Side-chain replacements in a minibinder against a Lar family protein

The target was a restriction alleviation protein of the Lar family from Alphaproteobacteria, possibly a single domain of it. Its site combined a helix, the loop leading into that helix, and a neighbouring strand and turn.

Target sequence: MSYPKIKPCPLCGSSEDMDVYTYDNGCRHVECTTTCGYLGPASSSILWAIRHHNSQRDKTAARHAAALATSPSPSARKDRA

Starting minibinder, 67 residues: MKLPPLSAEQKERVVDVIETLIARESGEGVDEEEMEATLASASPEILRLAQQYLPVHRENPAAILKN

Predicted structure:
Amino acid sequence: MSYPKIKPCPLCGSSEDMDVYTYDNGCRHVECTTTCGYLGPASSSILWAIRHHNSQRDKTAARHAAALATSPSPSARKDRA
Amino acid sequence: MKLPPLSAEQKERVVDVIETLIARESGEGVDEEEMEATLASASPEILRLAQQYLPVHRENPAAILKN
Repeated sequence: MSYPKIKPCPLCGSSEDMDVYTYDNGCRHVECTTTCGYLGPASSSILWAIRHHNSQRDKTAARHAAALATSPSPSARKDRA
Repeated sequence: MKLPPLSAEQKERVVDVIETLIARESGEGVDEEEMEATLASASPEILRLAQQYLPVHRENPAAILKN
């Protein structure tokens, strides 16, 4: 059975340093083996660890891009409420 | 001793099915077509084992892999 390709790390962008690791508590995670420390969602299934990471990866990358684009001083302030 | 030993291949197939059932129940963000394909590719023996192991997995996710 072939596994889906693991999408790049949403924090550092590495593709080649992404792998699945199994921990003693029965959880498996996609993990970035660089220094960024990214851990994907837990699953007992290698297949689903990859699927959940791939699903989350796009949201996490978009959240990162939005955080970089968002200024600390937005023009829409609470005083309008 | 609750359930029969599984081969390494059976362990992987069983956890694939169990996690598919859990994802389907919760409506997790993976396409229903992928979930149905995973269930359809599982043999009747794997499906039965997955149903038997589901409660064990819920209590202890390590149990199947360590069986």

All structures and changes in binding described here were computed from predicted interfaces, and none was measured.

In the starting model, target Trp48 was surrounded by binder Glu19, Thr20 and Ala23 from helix 1, Val30 from a loop, and Met35 from helix 2. Binder Val15 and Asp16 met the target's Ser44 to Trp48 stretch, while binder Glu34 and Thr38 held target Arg51. Binder Glu12 and Leu65 engaged target Arg28 on the strand. Each candidate was made from, and compared with, the best design so far, called the reference. Replacements always refer to the binder.

Should the binder carry p.Asp16Lys+p.Leu65Ser, the prediction ran, its affinity would fall sharply. Asp16 in helix 1 had hydrogen-bonded to target Ser45 and rested against Leu47, while Leu65 in helix 4 had covered target Gly26 and Arg28. The candidate could not be placed reliably, so its contacts were unknown. Reversing a charge and removing a hydrophobic side chain could each have contributed.

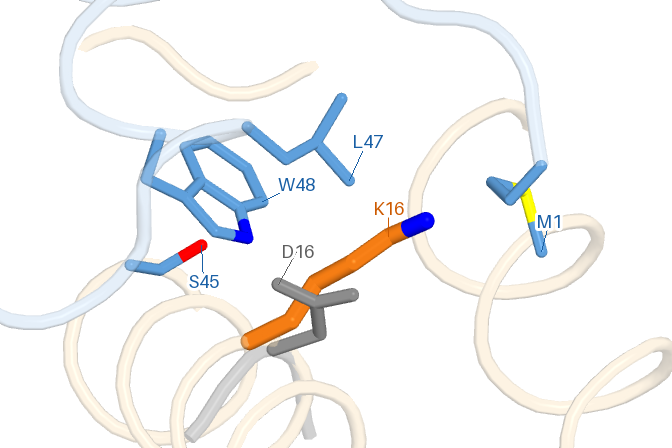
The p.Asp16Lys replacement laid onto the reference pose, with the old side chain gray, the new one orange, and target Met1, Ser45, Leu47 and Trp48 blue. Only one of the repeated predictions is pictured each time, with dashes for its possible hydrogen bonds; the text follows the consensus of the predictions, so the two can differ.

When binding was assessed for p.Thr20Met+p.Thr38Trp, the candidate was predicted to bind less strongly than the reference. Met20 still touched target Trp48 but lacked threonine's hydrogen bond to it. Trp38 lay against target Leu47 in place of a hydrogen bond to Arg51, and binder Leu65 lost contact with target Arg28. Extra hydrophobic bulk apparently did not compensate for the missing hydroxyl groups.

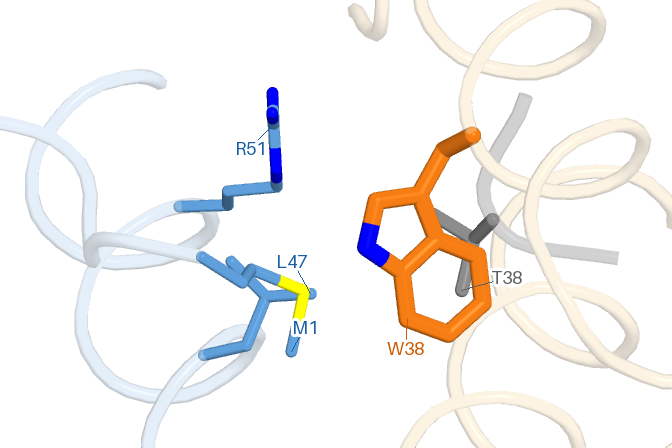
The p.Thr38Trp replacement beside target Met1, Leu47 and Arg51.

With p.Glu19Gln+p.Lys66Trp, modelled binding persisted about unchanged relative to the reference. Gln19 kept glutamate's packing against target Ser45 and Trp48 and added a hydrogen bond to Ser44. In helix 4, where lysine had only grazed target Asp24, Trp66 leaned on it and bonded to its backbone. The added contacts brought no clear advantage, and neither replacement was kept.

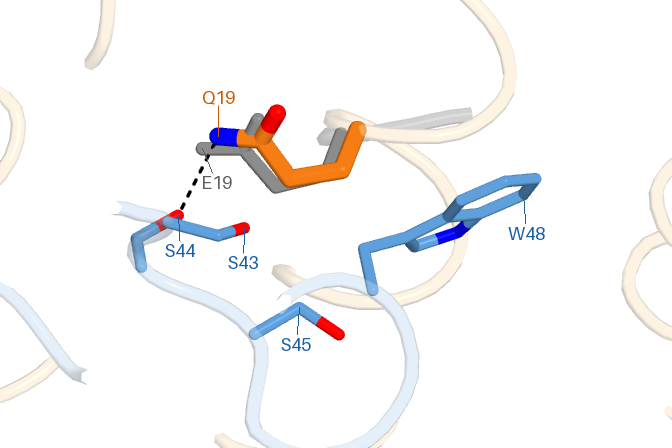
The p.Glu19Gln replacement beside target Ser43, Ser44, Ser45 and Trp48.

As far as predicted binding went, p.Gly29Phe+p.Thr38Val was detrimental. Loop residue Gly29 had brushed target Ser55, but the phenylalanine found no lasting partner, and the binder sat in a different pose. Valine resembles threonine in shape but has no hydroxyl, and the hydrogen bond to target Arg51 disappeared. That loss, or the removal of a flexible glycine, may have been responsible.

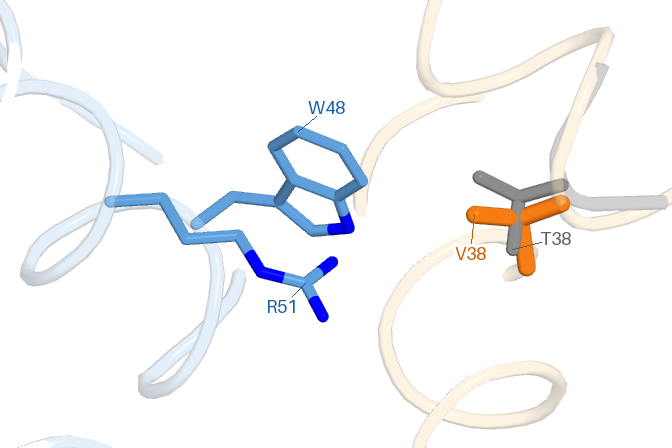
The p.Thr38Val replacement near target Trp48 and Arg51, with the old binder laid onto the new pose.

The computed affinity conferred by p.Asp16Phe+p.Glu19Ala trailed far behind that of the reference. Both acidic residues had faced target Ser45 and Trp48, and without them no trustworthy pose emerged. A phenyl ring cannot reproduce aspartate's hydrogen bond to serine, and alanine offers much less packing surface than glutamate, so either could have contributed.

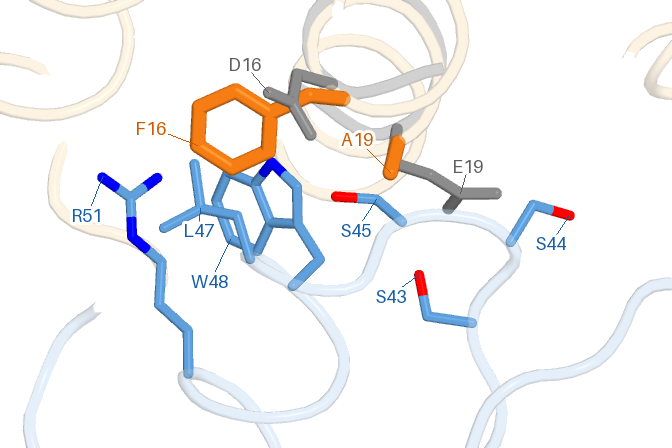
The p.Asp16Phe+p.Glu19Ala replacements laid onto the reference pose, near target Ser44, Ser45, Leu47 and Trp48.

Were the binder to carry p.Arg13Ile+p.Glu19Asp, its affinity was expected to drop steeply. Arg13 in helix 1 had only skimmed target Tyr3, whereas Glu19 had lain across target Ser45 and Trp48. The candidate had no dependable placement. Aspartate has a shorter reach than glutamate and favors helices less, a plausible cost that could not be separated from the loss of the arginine.

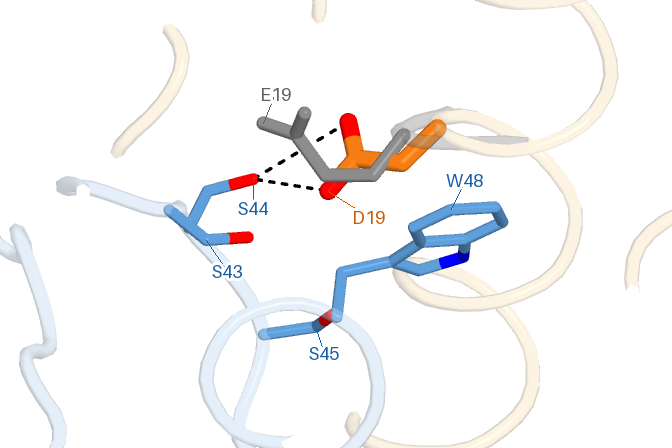
The p.Glu19Asp replacement with target Ser43, Ser44, Ser45 and Trp48.

Assessed against the target, p.Ala23Leu+p.Lys66Arg was predicted to bind more strongly than the reference. Ala23 had touched only target Trp48, but the longer leucine also reached His52, about one helical turn along. Arg66 turned a glancing contact with target Asp24 into a hydrogen bond to its backbone. Binder Glu19 also gained packing against target Ser44, and binder Glu34 a backbone hydrogen bond to target Arg51. Either replacement could have helped, and both were carried forward in the new reference.

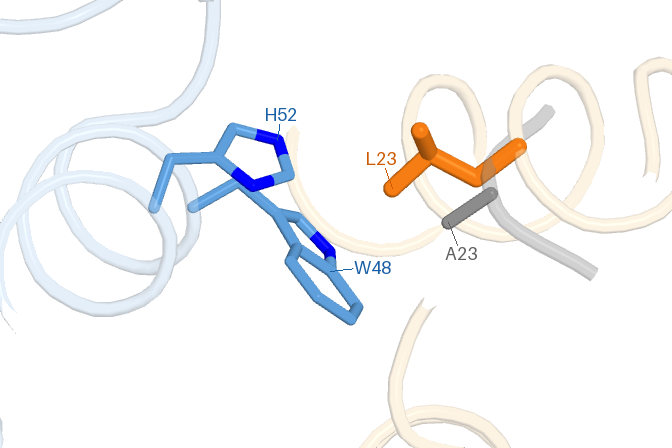
The p.Ala23Leu replacement beside target Trp48 and His52.

For p.Leu23Ile, modelled binding deteriorated relative to the reference. Isoleucine kept the contact with target Trp48 but lost His52. The two side chains are isomers, but isoleucine branches closer to the backbone, which suggested that shape mattered here as well as hydrophobicity. Leu23 stayed.

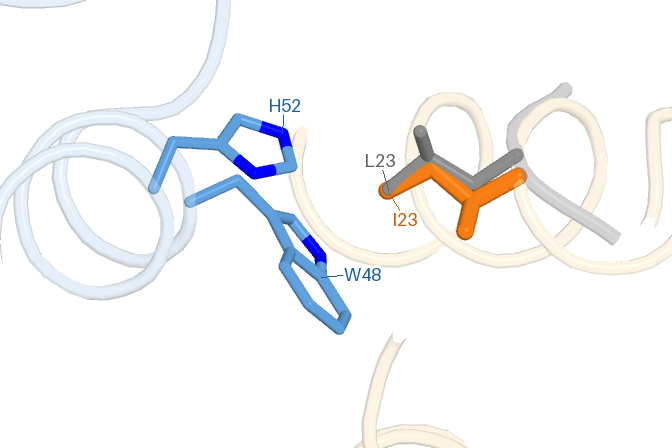
The p.Leu23Ile replacement beside target Trp48 and His52.

Where computed binding was concerned, p.Leu23Lys+p.Glu34Tyr was severely detrimental. Leu23 had spanned target Trp48 and His52, and Glu34 in helix 2 had formed a salt bridge with target Arg51. No reliable complex was obtained. The pair put a positive charge at a hydrophobic contact and removed an arginine's acidic partner, and either change might have been disruptive.

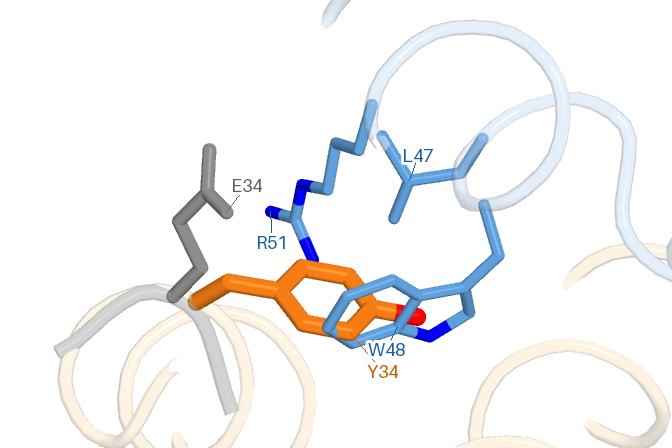
The p.Glu34Tyr replacement laid onto the reference pose, with target Leu47, Trp48 and Arg51.

The predicted affinity conferred by p.Val15Ala+p.Ala37Gln trailed that of the reference. Val15 had rested against target Ser44 and Ser45, but alanine reached only Ser45. Position 37 in helix 2 remained peripheral, with glutamine grazing target Met1 and Arg51. Reduced packing at position 15 seemed the likelier cause, even though binder His57 picked up contacts with target Ser44.

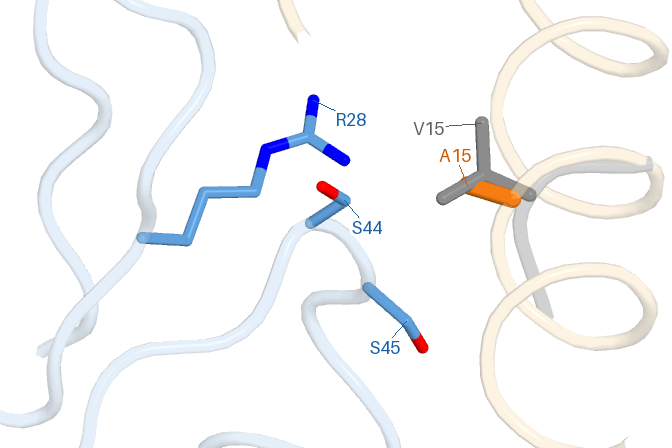
The p.Val15Ala replacement near target Arg28, Ser44 and Ser45.

Should the binder carry p.Thr20Trp, the model indicated, its affinity would fall a long way. Tryptophan lay against target Trp48 and Arg51 but gave up threonine's hydrogen bond to Trp48. The pose shifted, and although binder Glu19 found new hydrogen bonds, Glu12 lost its salt bridge to target Arg28 and binder Val15 left the serine loop. The large ring probably could not fit without displacing helix 1.

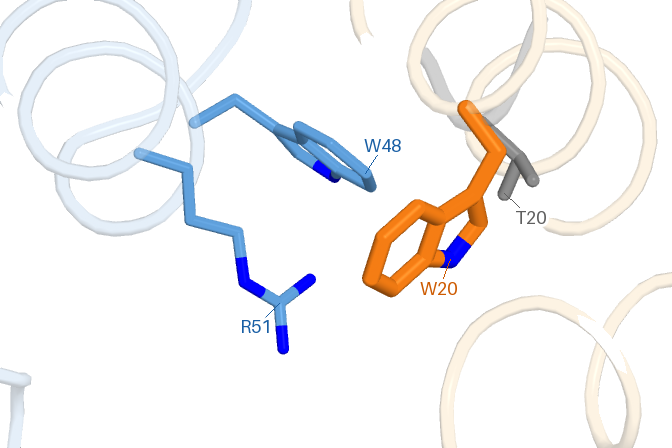
The p.Thr20Trp replacement near target Trp48 and Arg51, with the old binder laid onto the new pose.

When p.Leu65Asp was assessed, it was expected to bind less strongly than the reference. Leucine's packing against target Arg28 gave way to a salt bridge with the same residue. That may sound like a gain, but arginine also offers surface for packing, and a carboxylate must shed water to pair with it. With binder Glu12 already supplying a countercharge, the hydrophobic contact was perhaps worth more.

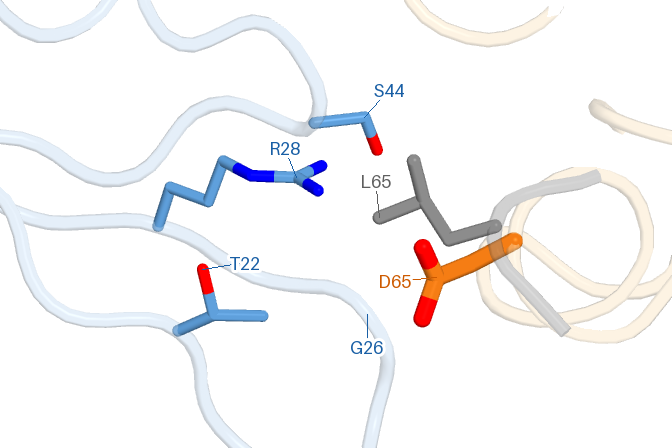
The p.Leu65Asp replacement with target Thr22, Gly26, Arg28 and Ser44.

With p.Leu23Met+p.Glu34Asp, computed binding deteriorated relative to the reference. Met23 still reached target Trp48 and His52, and Asp34 retained the salt bridge and other contacts with target Arg51 while also touching Trp48. The contacts therefore did not explain the decline, though methionine's flexibility and aspartate's weaker helix preference were possible costs.

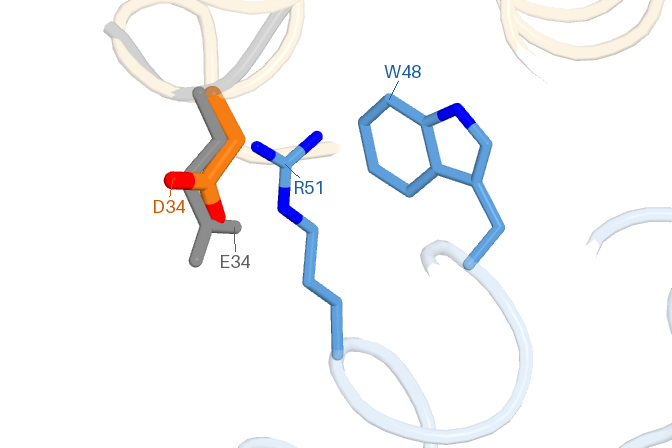
The p.Glu34Asp replacement beside target Trp48 and Arg51.

As far as modelled binding went, p.Glu12Arg was highly detrimental. Glu12 in helix 1 had formed a salt bridge with target Arg28, whereas the new arginine made no consistent contact. The pose moved, separating binder Val15 from the target serines and breaking the bond from binder Asp16 to target Ser45. New hydrogen bonds from binder Glu19 did not compensate. Swapping attraction for repulsion probably unseated this end of the helix.

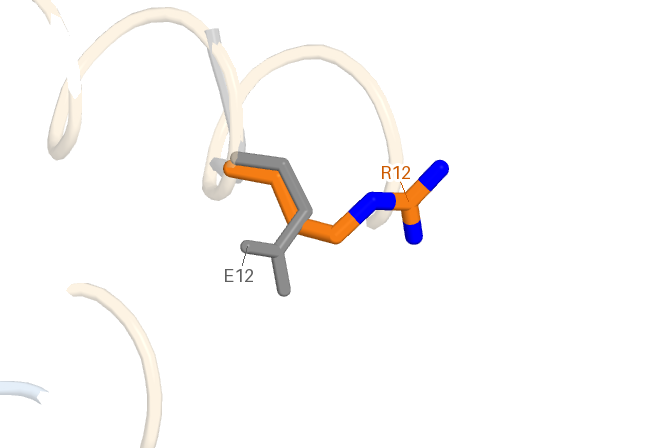
The p.Glu12Arg replacement, with the old binder laid onto the new pose.

The predicted affinity conferred by p.Val15Leu exceeded that of the reference. Leucine lay against target Ser44 and Ser45 just as valine had, so no new partner accounted for the gain. It may have filled the space more snugly or steadied helix 1, since leucine favors helices more than valine does. Leu15 joined Leu23 and Arg66 in the new reference.

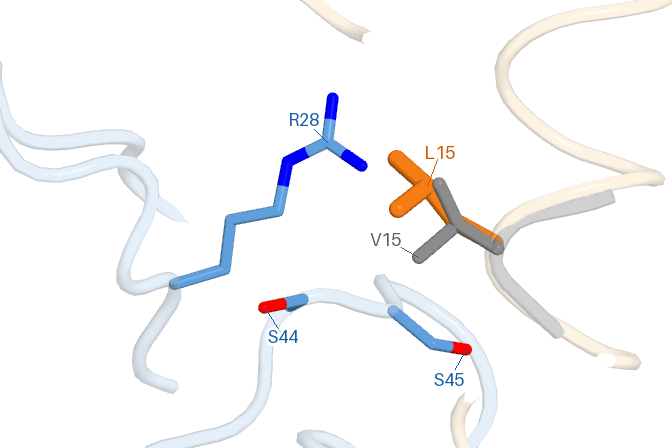
The p.Val15Leu replacement near target Arg28, Ser44 and Ser45.

Were the binder to carry p.Glu34Tyr+p.Pro61Ser, its affinity was predicted to plunge. Glu34 had touched target Trp48 and paired with Arg51, while Pro61 in a binder loop had only skirted target Asn25, Gly26 and Ser44. No credible pose remained. Both candidates containing Tyr34 had ended this way, which cast suspicion on the lost glutamate, although that replacement was never tested alone.

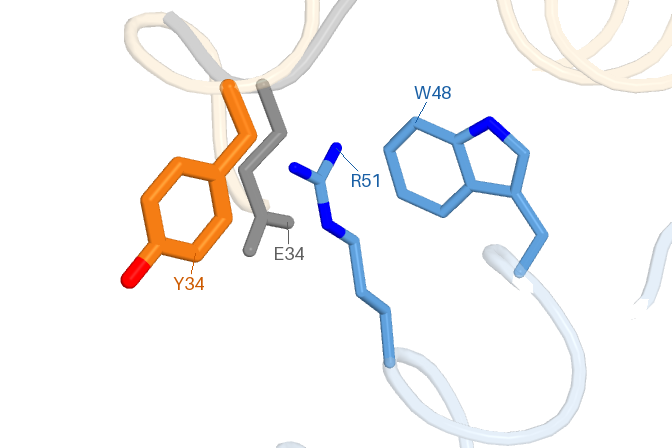
The p.Glu34Tyr replacement beside target Trp48 and Arg51.

On assessment, p.Asp16Val was computed to bind less strongly than the reference. Valine preserved the packing against target Leu47 and the backbone hydrogen bond to Trp48, but merely touched Ser45 where aspartate had hydrogen-bonded to it. Binder Glu12 gained contacts, while binder Arg13, Glu19 and Glu34 lost some. The serine's hydroxyl seemed better served by a polar partner, and Asp16 stayed.

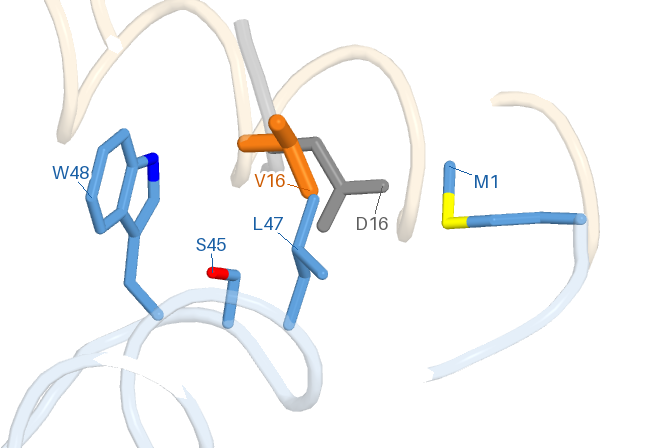
The p.Asp16Val replacement with target Met1, Ser45, Leu47 and Trp48.

The best design overall was p.Val15Leu+p.Ala23Leu+p.Lys66Arg. It was predicted to bind far better than the starting minibinder, and its interface was modelled with confidence.

Final sequence: MKLPPLSAEQKERVLDVIETLILRESGEGVDEEEMEATLASASPEILRLAQQYLPVHRENPAAILRN

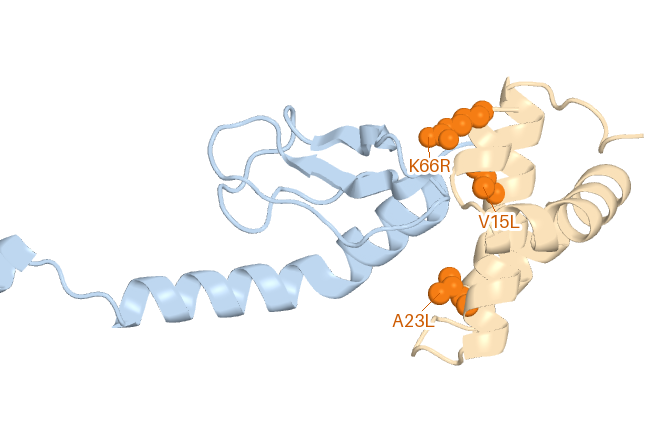
The whole final complex, with the target pale blue, the binder pale orange, and the side chains from p.Val15Leu+p.Ala23Leu+p.Lys66Arg as orange spheres.

Taken together, the predictions favored a binder that enclosed target Trp48 and offered an acidic partner to each flanking arginine. That meant glutamate at binder position 12 for target Arg28 and, on evidence from paired replacements, glutamate at 34 for target Arg51. Compact hydrogen-bonding side chains suited three binder positions: Asp16 for target Ser45, Thr20 for target Trp48 and, less certainly, Thr38 for target Arg51. Binder Val30 and Met35 completed the enclosure but were never varied.

Leucine was favored at binder position 15 against the target's serine loop, at 23 across target Trp48 and His52, and at 65 against target Arg28. Binder position 19 appeared to prefer the length of glutamate or glutamine, and Arg66 reached the backbone of target Asp24, though neither position was changed in isolation. The predictions argued against a positive charge at 12, a bulky ring at 20, valine at 16, isoleucine at 23, aspartate at 65 and probably tyrosine at 34. They favored modestly larger hydrophobic side chains at 15 and 23, with the surrounding salt bridges and hydrogen bonds left intact.